Interviewer: The target is a Mycobacterium protein of the SMP-30/gluconolactonase/LRE family: MFINGLAFTGEGPVGRSLLVTATLSSGLLAYAVAAPGAPSWAQARLVHTFDNGWPDGMLISPSGQAWVALTGADRIDVIDPGGECSAVLDLPAGSFPTNVCIGGAGLDELYVTAAGSQSLLRVRFDPSDPSDPSLL

The starting binder is a nanobody: QVQLVESGGGLVQAGGSLRLSCAASGSRFSVSSVGWYRQAPGKQRELVATITPFGRLGYADSVKGRFTISRDNAKNTVYLQMNSLKPEDTAVYYCRHTIYTIDGEDAYWGQGTQVTVSS

Predicted structure:
């Protein structure tokens, strides 16, 4: 198993989880992190199995979703805390995405490293209707 | 491809509450922002509330503190909780999904749901 991306899901009343991508087994795994002083690494819980592509870098959104770069599938999959894919962002064919991060002053931009095109991709999430600028 | 079904509108007394829903259906759900808009008779359609893919919220000044937008990703549904309703909130309310791609965006609108607030 090739482990690649990792992130903590934050601190909740039920404890913190460490999410990791298992690139070669197409998995998103969670390890429960016990309270300090007695860490016990139980068997990883399989959160999600990707249908294609190789999961690589990821980010955890402010709402707790995992945004996972799928290198072989040229897309980003958005995985809810319960392990369901709730949305996707398709990327150009041959982009070969490897990692993602949140950017912008309003935290409303997504940046993607695209190894296949040797480029940095950016998506800005604009909530307004472009034909109605009076509301922004 | 993407269909939006709005519900939850109706007639309510001033000071009351309603919860609007906008359920998305169709093929695989794309990353999107959602906005609630409203249009009163004789007025331009105005943006009321927004939620972005990373959860940034926006509200028109006229509804701040009274309306709350939220998103249930498991149900592909966005809600507008409207509290302390006033007669001036009377309008047809529309949801709008902005679907993002790397090359641009597409917008989809619901058919609208009527909200009527009686004094």
């Amino acid at each position: 198993m090739f482990i690649n991306g990792l992130a903590f899901t934050g601190e909740g009343p039920v404890g913190r989880s460490l999410l990791v991508t298992a690139t070669l087994s197409s998995g998103l795994l969670a390890y429960a992190v016990a309270a300090p002083g007695a860490p016990s690494w139980a068997q990883a819980r399989l959160v999600h199995t990707f249908d294609n592509g190789w999961p690589d870098g990821m980010l955890i959104s402010p709402s707790g979703q995992a945004w996972v770069a799928l290198t072989g599938a040229d897309r980003i999959d958005v995985i809810d805390p319960g392990g369901e894919c709730s949305a996707v962002l398709d990327l150009p064919a041959g982009s070969f995405p490897t990692n993602v991060c949140i950017g912008g002053a309003g935290l409303d931009e997504l940046y993607v490293t695209a190894a296949g095109s040797q480029s940095l991709l950016r998506v800005r999430f604009d909530p307004s209707d472009p034909s109605d600028p009076s509301l922004l | 491809q993407v269909q939006l079904v709005e519900s939850g509108g109706g007639l309510v007394q001033a000071g009351g509450s309603l919860r609007l829903s906008c359920a998305a259906s169709g093929s695989r759900f794309s990353v999107s922002s959602v906005g609630w808009y409203r249009q009163a008779p004789g007025k331009q359609r105005e943006l009321v509330a927004t939620i972005t893919p990373f959860g940034r919220l926006g509200y028109a000044d006229s509804v701040k503190g009274r309306f709350t937008i939220s998103r249930d990703n498991a149900k592909n549904t966005v809600y507008l909780q409207m509290n302390s309703l006033k007669p001036e909130d009377t309008a047809v309310y529309y949801c709008r999904h902005t679907i993002y791609t790397i090359d641009g965006e597409d917008a989809y609108w619901g058919q609208g749901t009527q909200v009527t607030v009686s004094s």

Where do they meet?

Designer: Numbering runs sequentially along each chain, not by an antibody scheme. The binder's CDR1 loop pairs with the backbone of target Val88. CDR2 sets Pro53 and Phe54 against a hydrophobic patch around target Trp67 and Phe125. In CDR3, Tyr100 meets target Phe125 and Asp126, while Ile102 rests on target Pro92, Leu121 and Val123.

Every structure and binding effect here is computed, not measured. Each design is compared with the template, the best design so far.

Interviewer: What does serine 30 to lysine do in CDR1?

Designer: It is predicted to improve binding, and Lys30 enters the template. Serine only grazes target Ala87 and Val88, while lysine also reaches toward Asp90. Opposite charges may help, although that contact is marginal and binder Arg96 loses its salt bridge to target Asp129.

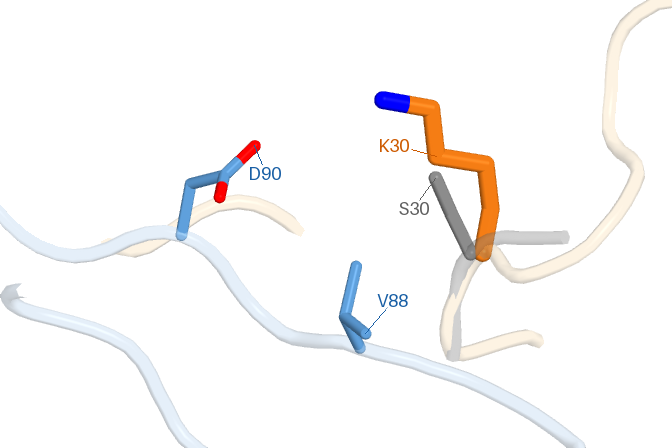
Serine 30 to lysine, with the old side chain gray, the new one orange, and target Val88 and Asp90 blue. Only one of the repeated predictions is pictured each time, with dashes for its possible hydrogen bonds; only those that persist from model to model count as bonds in the text.

Interviewer: And arginine 96 to glycine with isoleucine 102 to leucine, in CDR3?

Designer: Predicted binding is much weaker. Leu102 keeps target Pro92 and Val123 but loses Leu91 and Leu121, and Gly96 gives up a faint contact with target Pro127. The binder shifts, taking its Ser33 and Thr52 off that proline. Either substitution could be responsible.

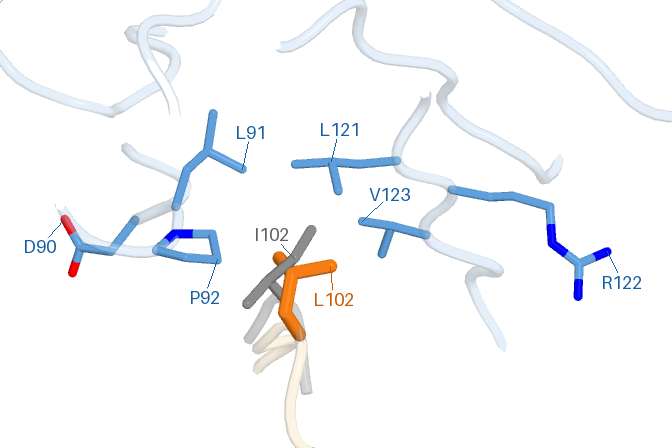
Isoleucine 102 to leucine, beside target Leu91, Pro92, Leu121 and Val123.

Interviewer: What about lysine 30 to isoleucine with tyrosine 100 to phenylalanine?

Designer: This design is inferior by the score. Ile30 makes the same light contacts as lysine. Phe100 still lies against target Val123 and Phe125, but lacks the hydroxyl and loses the hydrogen bond to the Asp126 backbone. That bond or lysine's charge may be missed.

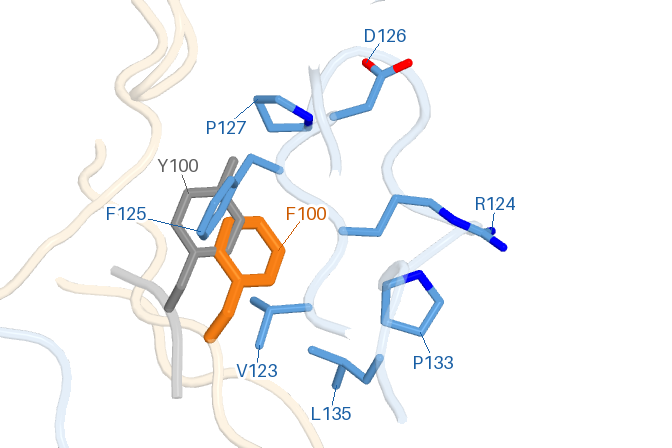
Tyrosine 100 to phenylalanine, with target Val123, Phe125 and Asp126.

Interviewer: In CDR2, glycine 55 to phenylalanine with arginine 56 to methionine?

Designer: The pair is predicted to be severely damaging. Gly55 has no stable contact and Arg56 only brushes target Gly106. The variant cannot be placed reliably, so contacts offer no explanation. Possibly the loop needs glycine's backbone freedom.

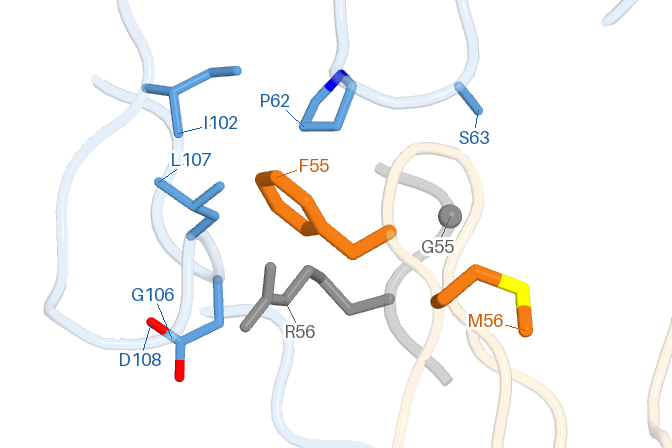
Glycine 55 to phenylalanine and arginine 56 to methionine, laid onto the template's pose near target Gly106, Leu107 and Asp108.

Interviewer: How does phenylalanine 29 to glycine fare in CDR1?

Designer: It is predicted to be tolerated, with no gain, so the template stands. Both residues make a backbone hydrogen bond with target Val88, which may be why the ring is dispensable.

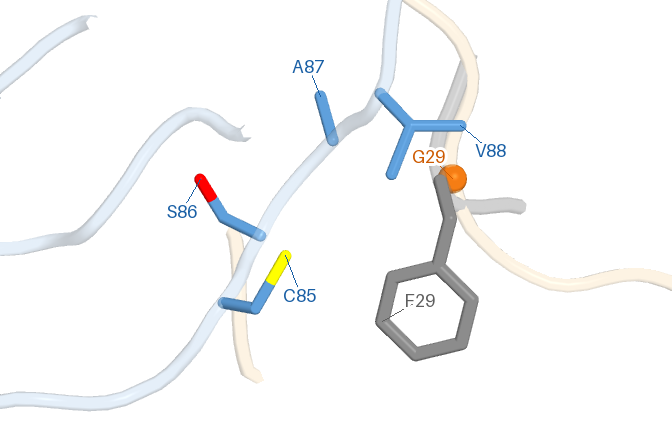
Phenylalanine 29 to glycine, alongside target Cys85 through Val88.

Interviewer: And phenylalanine 54 to isoleucine, in CDR2?

Designer: By the model, this design is far less likely to bind. The ring spans target Ser61, Pro62, Trp67, Ile102, Leu110 and Phe125, of which isoleucine retains only Trp67 and Ile102. Being hydrophobic seems insufficient without the ring's breadth.

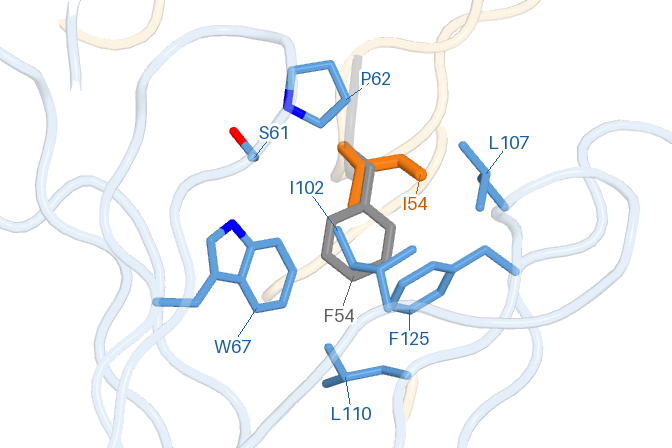
Phenylalanine 54 to isoleucine, among target Trp67, Ile102, Leu110 and Phe125.

Interviewer: What of phenylalanine 29 to tryptophan with threonine 52 to serine?

Designer: Together they are predicted to impair binding. Trp29 keeps the backbone bond and adds contact with target Ser86, but Ser52 in CDR2 loses target Pro127. Threonine's missing methyl is a plausible cause, though neither substitution is isolated.

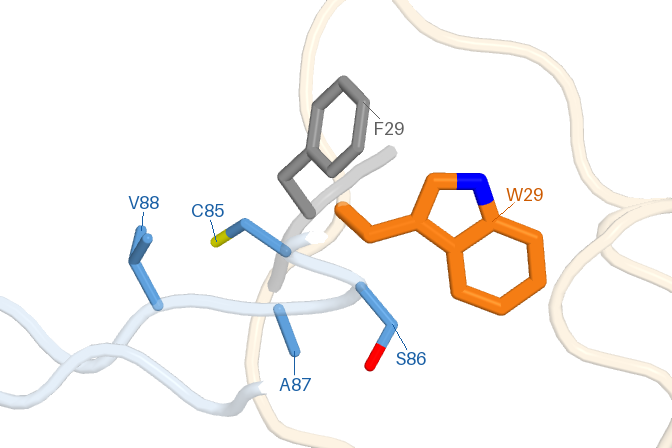
Phenylalanine 29 to tryptophan, near target Ser86 and Val88.

Interviewer: Serine 33 to asparagine, in CDR1?

Designer: Predicted binding is weaker. Serine sits against target Pro127, whereas asparagine merely skims Asp126. Binder Thr50 and Thr52 also leave that proline, suggesting that the larger side chain disturbs their shared fit.

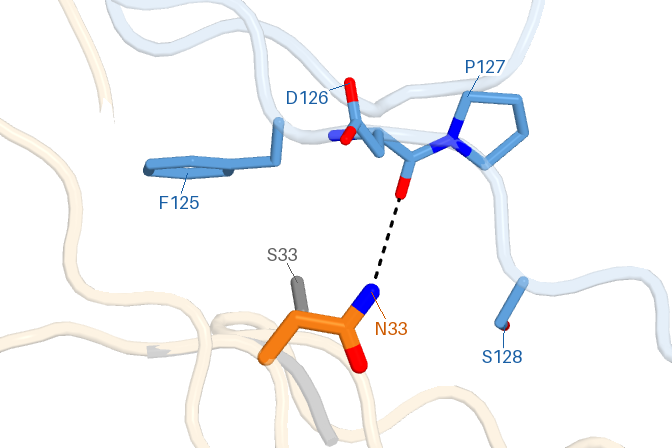
Serine 33 to asparagine, by target Asp126 and Pro127.

Interviewer: What happens with proline 53 to phenylalanine, in CDR2?

Designer: The design is far inferior by the score. Proline nestles against target Trp67 and Phe125, while the variant has no dependable placement. The bulky ring may not fit, or the loop may need proline's rigidity.

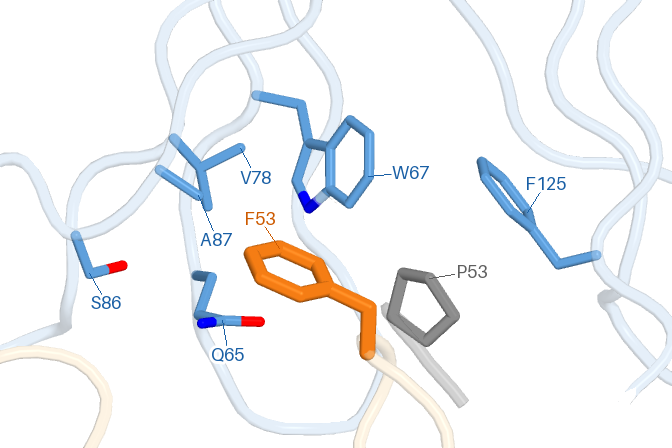
Proline 53 to phenylalanine, with target Trp67 and Phe125.

Interviewer: And phenylalanine 54 to leucine with isoleucine 102 to methionine?

Designer: These are predicted to impair binding greatly. Leu54 holds none of the ring's contacts, and the binder moves, breaking its Phe29 backbone bond to target Val88. Met102 lands on another surface, including target Leu19, Ile79 and Pro81. Those new contacts probably reflect displacement rather than a useful fit.

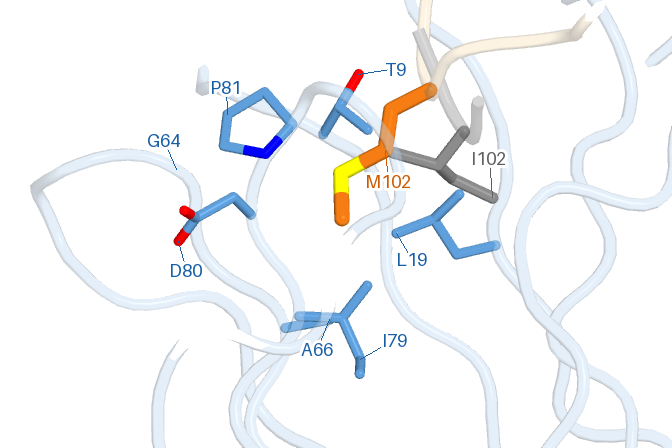
Isoleucine 102 to methionine, with the old binder laid onto the new pose near target Leu19, Ile79 and Pro81.

Interviewer: How about tyrosine 100 to leucine?

Designer: Predicted binding is much weaker. Leucine keeps target Phe125 but loses both Val123 and the bond to the Asp126 backbone. It apparently cannot replace tyrosine's reach and polar tip.

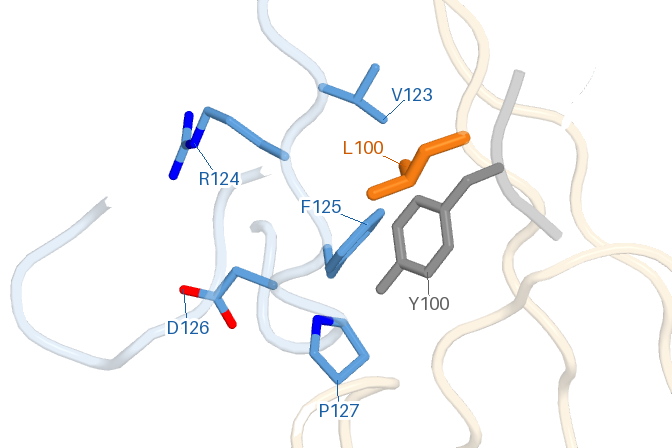
Tyrosine 100 to leucine, beside target Val123, Phe125 and Asp126.

Interviewer: And threonine 52 to asparagine?

Designer: This substitution is predicted to be advantageous, and Asn52 joins Lys30 in the template. Like threonine, it touches target Pro127. Nearby, binder Phe54 gains backbone hydrogen bonds with target Ser63 and contact with Glu109, although binder Val31 loses its bond to target Val88. The benefit may be indirect, through a better seated CDR2.

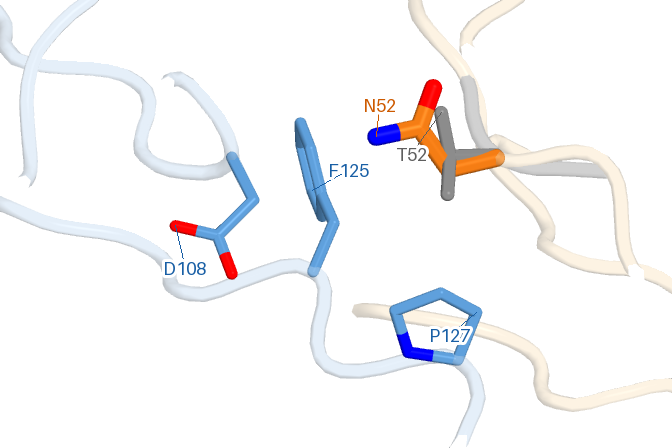
Threonine 52 to asparagine, with target Asp108, Phe125 and Pro127.

Interviewer: What does phenylalanine 29 to leucine do?

Designer: Predicted binding is about the same, so the template stays. Leucine preserves the contacts with target Cys85 and Ser86 and the Val88 backbone bond, and adds Ala87. Again the backbone seems to matter more than the side chain.

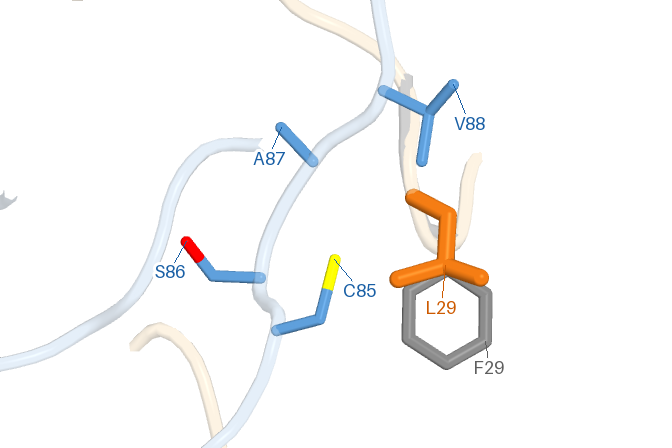
Phenylalanine 29 to leucine, along target Cys85 through Val88.

Interviewer: Phenylalanine 29 to tyrosine with valine 31 to isoleucine?

Designer: This CDR1 pair is predicted to be tolerated, but is not carried forward. Tyr29 reproduces phenylalanine's contacts. Ile31 keeps target Trp67, Leu89 and Phe125 and adds Ala87 and Val88, with no evident benefit. Valine may already cover enough of this patch.

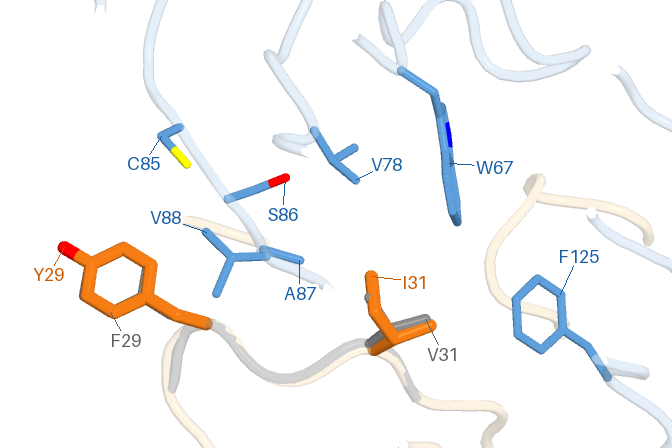
Phenylalanine 29 to tyrosine and valine 31 to isoleucine, near target Trp67, Ser86, Val88 and Phe125.

Interviewer: And proline 53 to leucine?

Designer: The model makes binding far less likely. Leucine still meets target Trp67 and Phe125, but binder Ser33 and Thr50 come away from target Pro127. Taken with the phenylalanine result, this suggests that proline's compact, rigid ring shapes the loop for this surface.

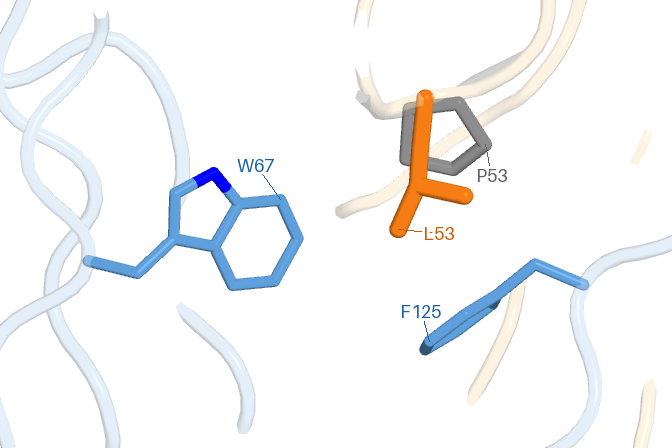
Proline 53 to leucine, against target Trp67 and Phe125.

Interviewer: What about serine 33 to arginine with arginine 96 to lysine?

Designer: By the score it is about level with the template, which stays. Arg33 trades target Pro127 for a salt bridge with Asp126 and a hydrogen bond to the Phe125 backbone. Binder position 96 has no lasting contact either way. The pose shifts, and polar gains may simply offset lost packing.

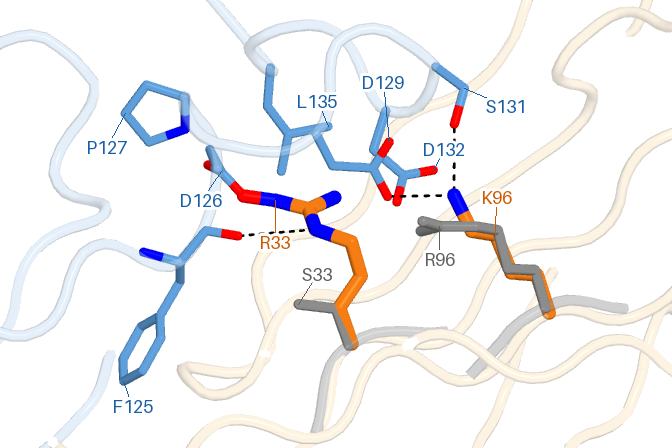
Serine 33 to arginine and arginine 96 to lysine, with target Phe125, Asp126, Pro127 and Asp129.

Interviewer: Tyrosine 100 to asparagine?

Designer: It is predicted to be damaging. Asparagine keeps target Phe125 and bonds to the Arg124 backbone, but loses Val123, while binder Phe54 loses its bonds to target Ser63. Gains elsewhere, including a salt bridge from binder Lys30 to target Asp90, apparently do not compensate.

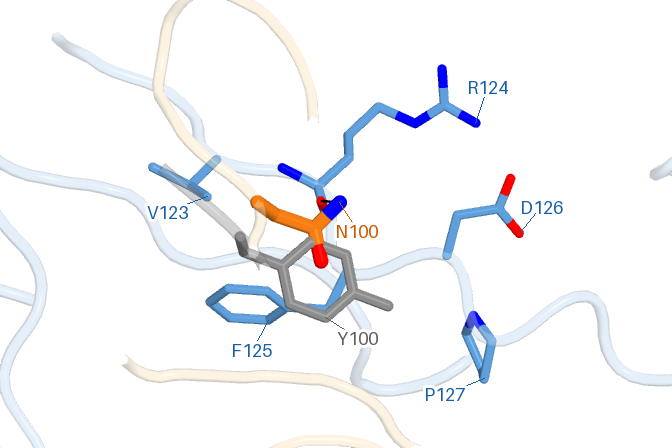
Tyrosine 100 to asparagine, by target Val123, Arg124 and Phe125.

Interviewer: And phenylalanine 29 to tyrosine with arginine 56 to valine?

Designer: Predicted binding is stronger, and both enter the template. Tyr29 keeps the same contacts. Val56 exchanges arginine's hydrogen bond to the target Gly106 backbone for hydrophobic contact with Leu107, which binder Asn52 and Phe54 now engage too. That points toward valine, although no design isolates it.

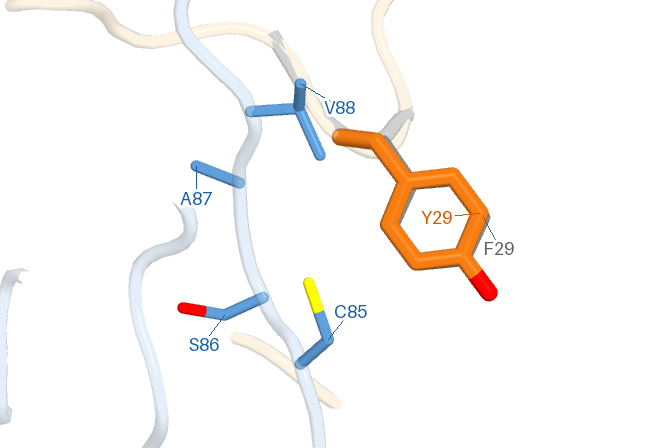
Phenylalanine 29 to tyrosine, beside target Cys85 through Val88.

Interviewer: Which design is best overall?

Designer: The one with Tyr29, Lys30, Asn52 and Val56, far superior to the start by the score: QVQLVESGGGLVQAGGSLRLSCAASGSRYKVSSVGWYRQAPGKQRELVATINPFGVLGYADSVKGRFTISRDNAKNTVYLQMNSLKPEDTAVYYCRHTIYTIDGEDAYWGQGTQVTVSS

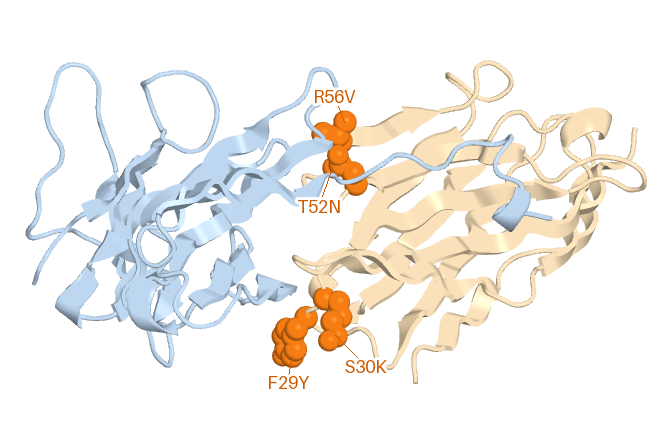
The final complex, with the target pale blue, the binder pale orange, and side chains that differ from the start as orange spheres.

Interviewer: So what does this target want from a binder?

Designer: The predictions favor a close hydrophobic fit around target Trp67 and Phe125. On the binder, that means a broad aromatic ring at 54, proline at 53, and tyrosine at 100 for both packing and hydrogen bonding. Val31 and Ile102 extend that surface, though neither is changed alone. Lysine is favored at 30, near target Asp90. So are asparagine at 52 and probably valine at 56, both meeting target Leu107. Binder position 29 accepts varied side chains while its backbone pairs with target Val88.

The predictions argue against aliphatic replacements at binder positions 54 and 100, bulk at 53 and possibly 55, and asparagine at 33 or 100. They favor preserving the central fit and refining the residues around it.